# Side-chain replacements at an antibody interface with ChaB

The target is ChaB from Cyanobacteriota: MAYENIEQLPEDVKSKLPRGAQQIFLAAFNSAASDGLSEGNASQLAWNYVKTQYKQGSEGHWETIPEGGAGRTTTGTMPAS

The starting antibody Fv, numbered sequentially along each chain, is: VH: EVQLVESGGGLIQPGGSLRLSCAASGLLGDDEWESWVRQAPGKGLEWVSVIYSNGLTLYADSVKGRFTISRDNSKNTLYLQMNSLRAEDTAVYYCARFERRGSSWGQGTLVTVSS VL: DIQMTQSPSSLSASVGDRVTITCQASQDSIRFFNWYQQKPGKAPKLLIYDIDKLQTGVPSRFSGSGSGTDFTFTISSLQPEDIATYYCQQLGPTRLTFGQGTRLEIK

This is the structural model for those sequences.
Amino acid sequence: MAYENIEQLPEDVKSKLPRGAQQIFLAAFNSAASDGLSEGNASQLAWNYVKTQYKQGSEGHWETIPEGGAGRTTTGTMPAS
Amino acid sequence: EVQLVESGGGLIQPGGSLRLSCAASGLLGDDEWESWVRQAPGKGLEWVSVIYSNGLTLYADSVKGRFTISRDNSKNTLYLQMNSLRAEDTAVYYCARFERRGSSWGQGTLVTVSS
Amino acid sequence: DIQMTQSPSSLSASVGDRVTITCQASQDSIRFFNWYQQKPGKAPKLLIYDIDKLQTGVPSRFSGSGSGTDFTFTISSLQPEDIATYYCQQLGPTRLTFGQGTRLEIK
Repeated sequence: MAYENIEQLPEDVKSKLPRGAQQIFLAAFNSAASDGLSEGNASQLAWNYVKTQYKQGSEGHWETIPEGGAGRTTTGTMPAS
Repeated sequence: EVQLVESGGGLIQPGGSLRLSCAASGLLGDDEWESWVRQAPGKGLEWVSVIYSNGLTLYADSVKGRFTISRDNSKNTLYLQMNSLRAEDTAVYYCARFERRGSSWGQGTLVTVSS
Repeated sequence: DIQMTQSPSSLSASVGDRVTITCQASQDSIRFFNWYQQKPGKAPKLLIYDIDKLQTGVPSRFSGSGSGTDFTFTISSLQPEDIATYYCQQLGPTRLTFGQGTRLEIK
């Protein structure tokens, strides 16, 4: 099942993610569902895509990953506070 | 930067099986994923399969049901189990690691499927 | 279900020429878009990531641009070492899709 817009996303997604991350989640979820993935796998993939651009900060809210740093890293490191 | 080294290619007859390995020099991060990409002689790049750090796997339609991607995190090694091989599977197989800002590639291993 | 149409399939140009290669995606859902260079017998090398960002160590004569479904790769002044095949790639949520490639030759 696909979502038409970010307002239709699950409440735990909407409450945790800023709008930019909700758009990423929406696009990834719908792409996975279109390819026949189950809702659970589509959600898992959507969260994987959110993590490429956002990290979980203090108190559980998600924020963008800074653009700086090396062009490649072996660890996929989150910025230190 | 991550070093990737493929091995396990060779000559095999149609219907046969082969397992490719890709040894990586660094651990797979939560925001990274690994893929197999192949290139038939004289042809372009074709994505084959991907595995994410959480274990989710996806396959191109041309290999679904015949190929299995897996990873042994303790050995930092990616695998591709190829079953029911066909002539059209003949290619150089690359392993690649992707992340937001870049990608790392091995030098490839040749698989030839021929009678 | 995203397809990448890359143009031209082959191109012959002189040293110093400006070279342009295009890719068109079938849908506007691409999250990451990259350009690769591949020389004979070698693995692909990433030149441009995320549409227009130059990879570390890549000469500034290489650039990328685009939005929506239309993407462009440019070499501002062709050099002899730029003989290669060039590929566009989209990294979507469920598929990694490559263009068919552009073989670049020097006259």

All structures and effects on binding described here are computed by a predictive model, not measured at the bench.

## CDR-L1, CDR-H1 and CDR-H2 along the target helix

The first mutant, light F32P, is predicted to be neutral, and the starting design remains the baseline. The phenylalanine rests against target Y49 and T52, whereas proline keeps only Y49. The pose shifts, bringing light K53 to target E67 and light T94 to target L45, which may offset the loss.

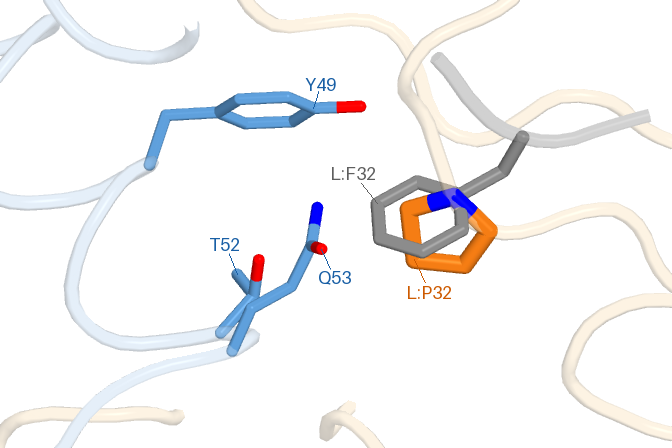
Light F32P beside target Y49, T52 and Q53, with the old side chain gray, the new one orange and target residues blue. Dashes in these pictures mark polar contacts in a single prediction; a bond that most other predictions lack is treated as absent in the text.

Heavy D31N ranks better and becomes the baseline. Both side chains merely graze target K51 and T52, so local contacts do not explain the benefit of removing the charge. Elsewhere, heavy L58 gains contact with target L45.

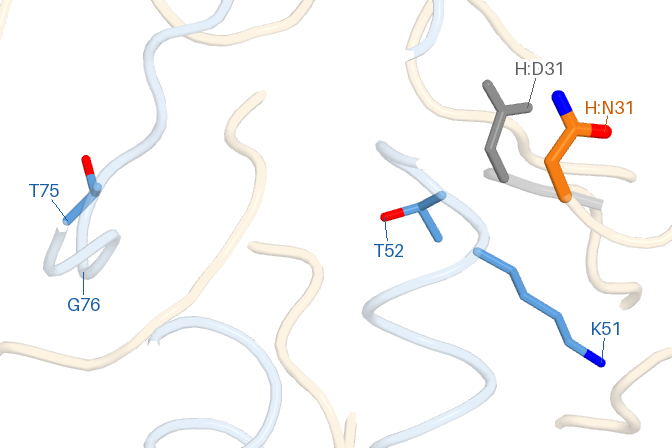
Heavy D31N with target K51, T52, T75 and G76.

Heavy Y52P + N54D is predicted to impair binding. In CDR-H2, the aspartate keeps the hydrogen bond to target N48 and adds one to Q44, but proline loses the tyrosine's packing against target L45. The pose also moves, and lost hydrophobic contact may outweigh the added bond.

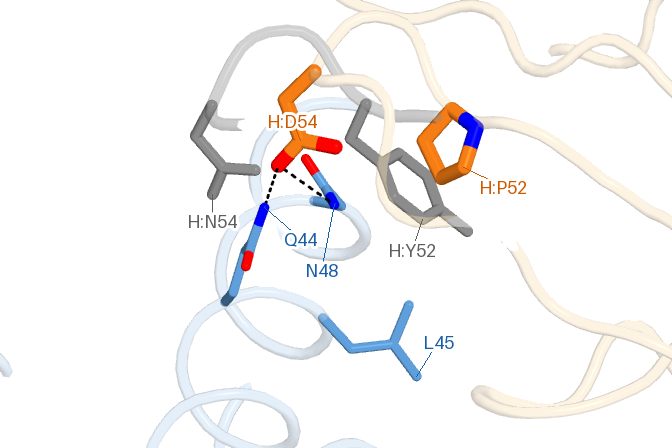
Heavy Y52P + N54D with target Q44, L45 and N48.

Heavy N54D + light R95N is predicted to be beneficial, and both replacements enter the baseline. Heavy D54 again bonds to target Q44 and N48, whose amides are suitable donors for a carboxylate, while light residue 95 only brushes target D35 before and after. This points to the aspartate as the useful change and to the proline as the previous mutant's liability, although neither is tested alone.

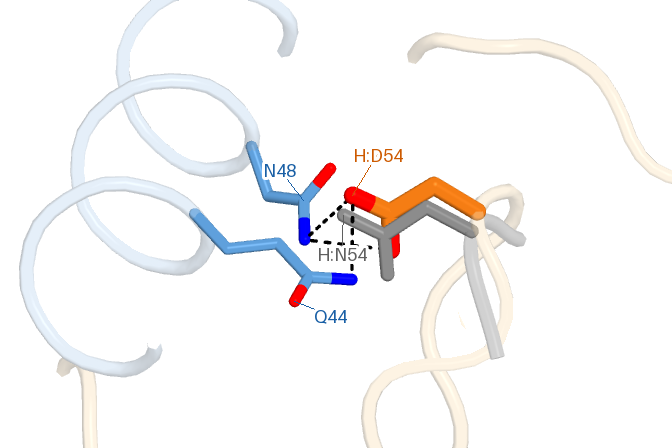
Heavy N54D with target Q44 and N48.

## The light-chain loops and the CDR-H2 patch

Light R31W + I51N ranks worse. Arginine 31 lies at the fringe of the interface, whereas tryptophan presses against target A27, A28 and Y49; light position 51 makes no lasting contact in either form. In the shifted pose, light I30 loses target I24, A27 and Y49, suggesting that the large ring displaces its neighbor.

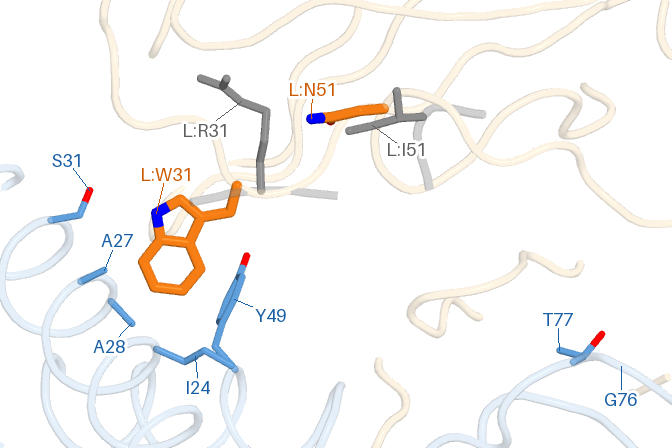
Light R31W + I51N with target I24, A27, A28, S31 and Y49.

Light S29I + F32P is predicted to be deleterious. Isoleucine gives up the serine's faint contacts with target S31 and T77, and proline retains target Y49 but loses T52 and M78. The repositioned heavy chain gains hydrogen bonds to the target backbone, apparently too little to repay these losses and its own at target L37, N41 and Q53.

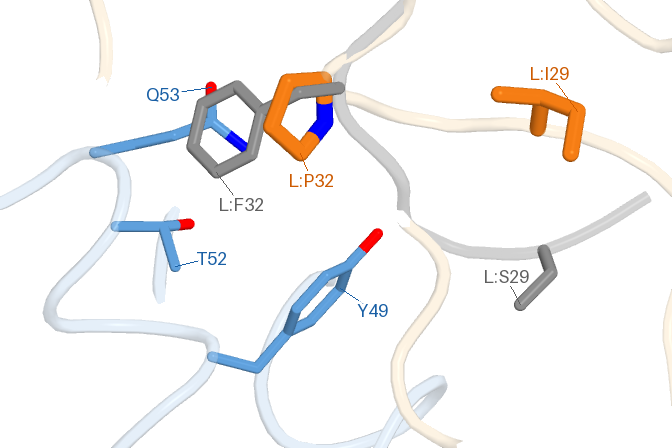
Light S29I + F32P with target Y49, T52 and Q53, the old binder superimposed on the new pose.

With heavy L56T + light G92S, the design ranks worse. Leucine spans target N41, Q44 and L45, while the shorter, more polar threonine reaches only L45, and heavy D54 loses its bond to target Q44 as the pose changes. Light residue 92 stays marginal to target Y49, so the leucine's removal seems the likelier cause.

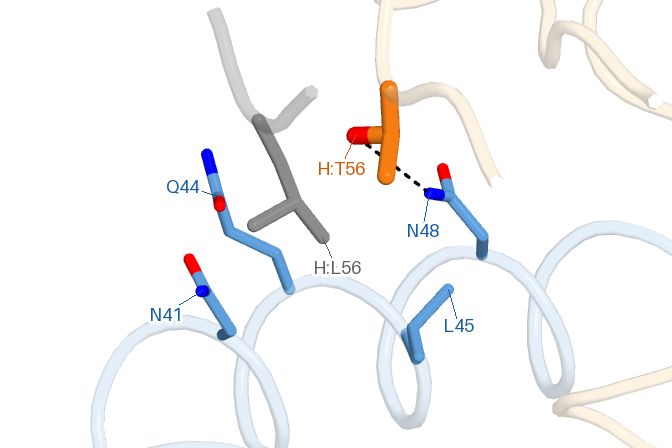
Heavy L56T with target N41, Q44, L45 and N48.

Heavy N31L + light I30W + light D50G is predicted to impair binding. Heavy residue 31 moves from target T52 to K51, and light residue 50 has no stable contact either way. Tryptophan keeps target I24 and A27 and adds Q23, but forfeits the isoleucine's contacts with Y49 and M78. Its bulk may drive the accompanying shift, though the three effects cannot be separated.

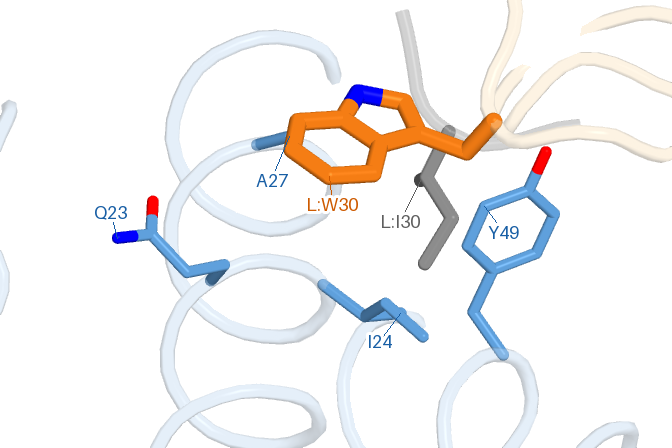
Light I30W with target Q23, I24, A27 and Y49, the old binder superimposed on the new pose.

Light R31V ranks far worse. Valine packs against target Y49, which arginine only skims, but the pose moves and light I30 again loses target I24 and A27. Both hydrophobic replacements at light position 31 thus appear to gain local packing at their neighbor's expense.

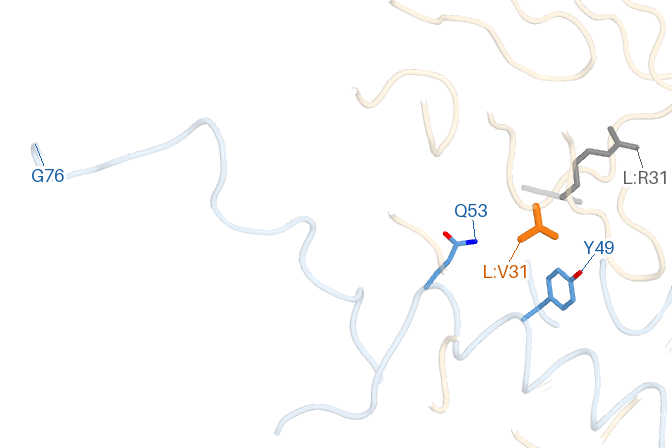
Light R31V with target Y49, Q53 and G76.

Heavy D30N + D54E is predicted to be strongly deleterious. Asparagine loses a slight contact with target K51, and glutamate, only loosely near target N48 and K51, fails to reproduce the bonds to Q44 and N48. Since the charge at heavy position 54 is conserved, side-chain length probably matters there.

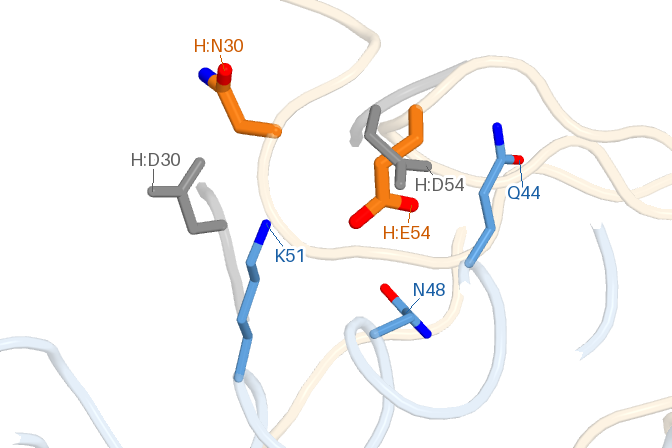
Heavy D30N + D54E with target Q44, N48 and K51.

## CDR-H3 and the target loop around P66

Heavy N31I + R101K ranks far worse. In the baseline, the asparagine touches target T52, while the arginine bonds to the backbone of target P66 and lies against E67. The mutant cannot be placed reliably on the target, so its contacts offer no explanation.

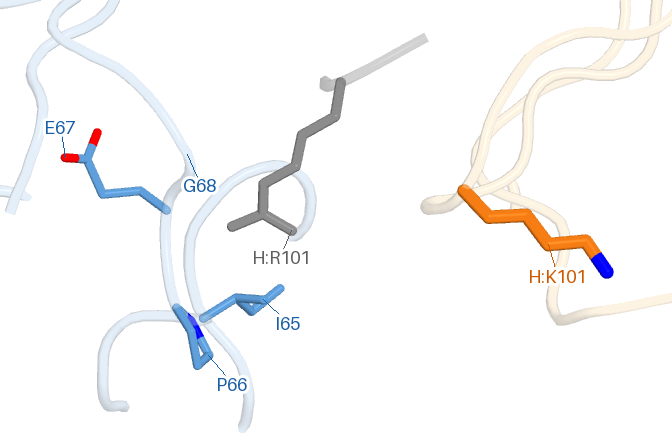
Heavy R101K with target I65, P66, E67 and G68, the mutant superimposed on the earlier design's pose.

Heavy R101P is predicted to impair binding severely. Proline cannot donate the arginine's hydrogen bond to target P66 and makes no persistent target contact. Packing at target L37 and L45 also disappears, suggesting that this CDR-H3 position helps hold the whole pose.

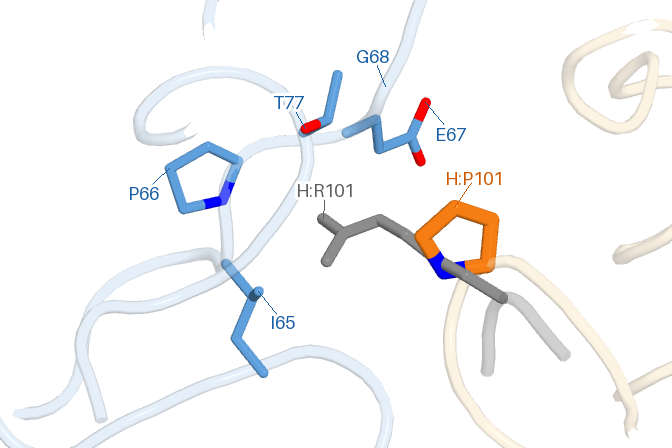
Heavy R101P with target I65, P66, E67 and G68.

Heavy R101Y + light F32P + light N95R is predicted to improve binding, and all three pass into the baseline. Tyrosine bonds to the backbone of target I65 and lies along I65, P66 and E67, pairing a donor with a broad ring. Proline trades the phenylalanine's contacts for target Q53, and the restored light R95 only grazes target D35. In the new pose, heavy E99 forms a salt bridge with target R72, while heavy R100 loses one with target E67. The tyrosine is a plausible contributor, but its effect is not isolated.

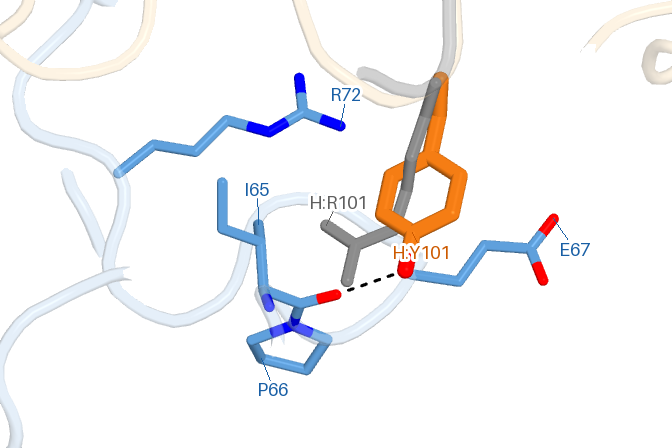
Heavy R101Y with target I65, P66, E67 and R72, the old binder superimposed on the new pose.

## Around target Y49 and E67

Heavy Y52F + light G92R ranks worse. Phenylalanine preserves packing with target L45 and N48 and adds Y49. The backbones of light R92 and P93 now bond to target Y49, replacing a bond from light L91. These contacts do not readily explain the decline, which could reflect the missing hydroxyl or the lost flexibility of glycine.

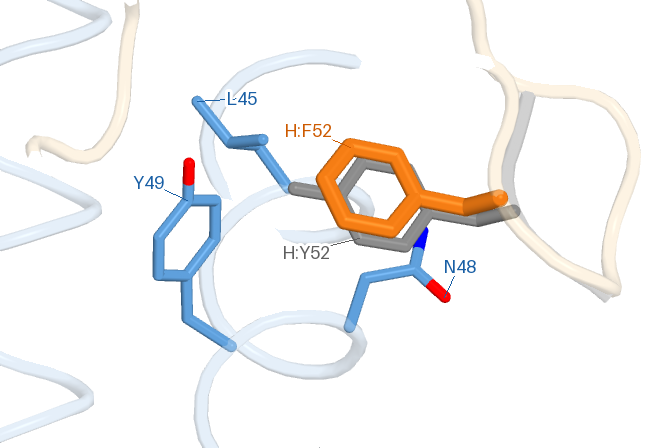
Heavy Y52F with target L45, N48 and Y49.

Light K53R is predicted to be neutral and is not retained. In CDR-L2, arginine forms a salt bridge with target E67 where lysine has no regular partner. The cost of stripping water from the charges may cancel their attraction.

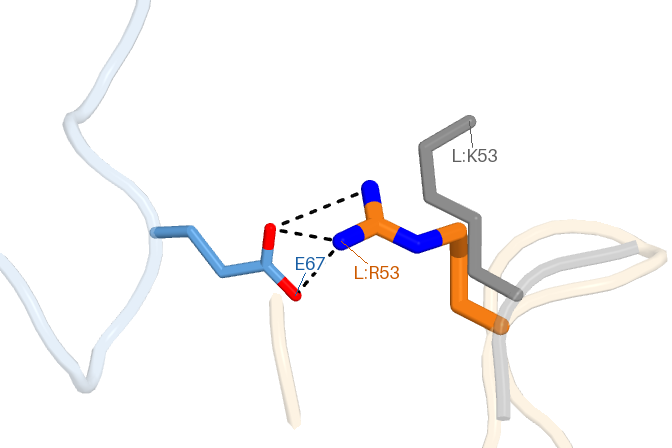
Light K53R with target E67.

Heavy R100Y ranks about level with the baseline, which stays unchanged. Both residues pack against target Q53 and I65, so the charge seems dispensable here. As the pose shifts, heavy N31 gains target K55, while heavy Y101 loses its hydrogen bond and some of its packing on the target loop.

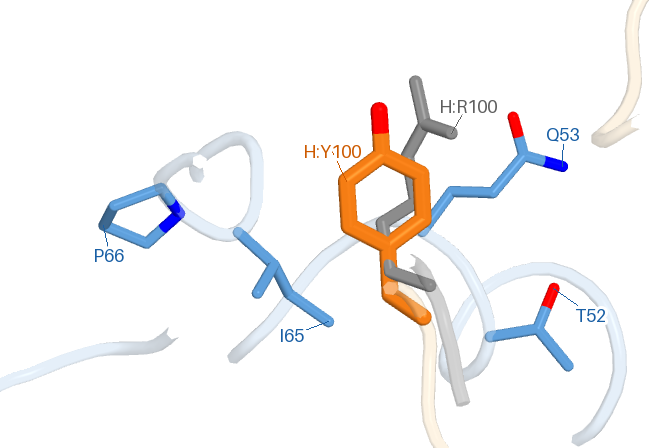
Heavy R100Y with target T52, Q53, I65 and P66.

## CDR-L3 and the heavy chain around target D35 and L45

Heavy W33R + light T94I ranks better, giving a new baseline. Heavy residue 33 moves from target T52 to Y49. Isoleucine gives up the threonine's hydrogen bond to target D35 and contact with A32, but still packs against S31 and D35 and now reaches L45. That hydrophobic pairing may help, although either replacement could supply the benefit. The shifted pose also puts light D1 near the like charge of target D35.

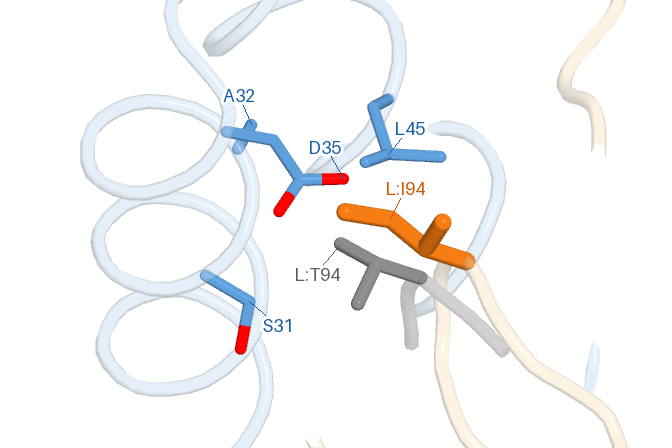
Light T94I with target S31, A32, D35 and L45, the old binder superimposed on the new pose.

Heavy Y52Q + light L54Y + light R95N is predicted to be highly deleterious. Glutamine keeps target N48 but loses L45, as does light P93, and asparagine removes the salt bridge that light R95 makes with target D35 in this baseline. Light residue 54, previously unengaged, gains packing and a backbone hydrogen bond with target R72, apparently without compensating. Because light R95N is tolerated in an earlier mutant, any cost from it probably depends on context.

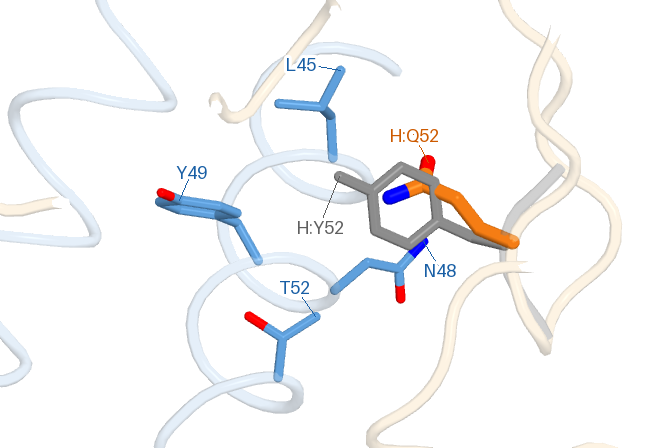
Heavy Y52Q with target L45, N48, Y49 and T52.

## The interface as a whole

The best design carries heavy D31N + W33R + N54D + R101Y and light F32P + T94I. It ranks far better than the start, and its interface is predicted with confidence.

Its sequence is: VH: EVQLVESGGGLIQPGGSLRLSCAASGLLGDNERESWVRQAPGKGLEWVSVIYSDGLTLYADSVKGRFTISRDNSKNTLYLQMNSLRAEDTAVYYCARFERYGSSWGQGTLVTVSS VL: DIQMTQSPSSLSASVGDRVTITCQASQDSIRPFNWYQQKPGKAPKLLIYDIDKLQTGVPSRFSGSGSGTDFTFTISSLQPEDIATYYCQQLGPIRLTFGQGTRLEIK

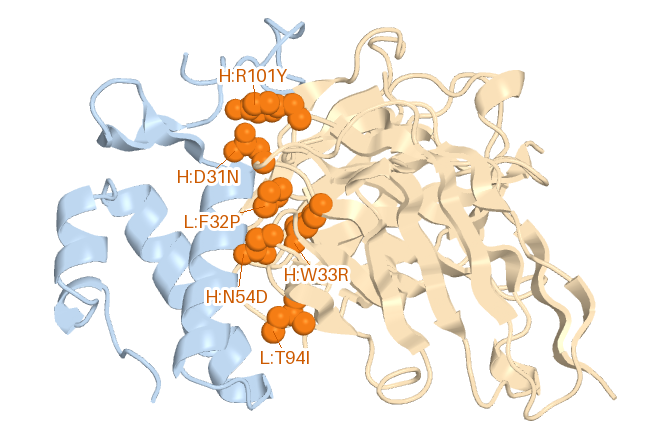
The whole final complex, with the target pale blue, the binder pale orange and side chains that differ from the start as orange spheres.

On the helix bearing target Q44, L45, N48 and Y49, the predictions favor a short hydrogen-bond acceptor, aspartate, at heavy position 54. They also favor nonpolar surface around target L45, supplied by heavy Y52 and L56 and light P93 and I94, with heavy R33 against target Y49. At the target loop from I65 to E67, they favor a heavy residue 101 that both packs and bonds to the backbone, as arginine does and tyrosine does with broader contact. At the edges, they prefer asparagine to aspartate at heavy position 31 and keep light I30 against target I24, polar light R31 beside target S31, and light R95 opposite target D35.

The predictions disfavor hydrophobic residues at light position 31 and proline at heavy position 101. With less certainty, because the replacements occur in combination, they also argue against lengthening heavy D54, shortening heavy L56, enlarging light I30 or replacing heavy Y52. An added contact alone is no assurance of better predicted binding, particularly when it disturbs the existing packing on target I24 or L45.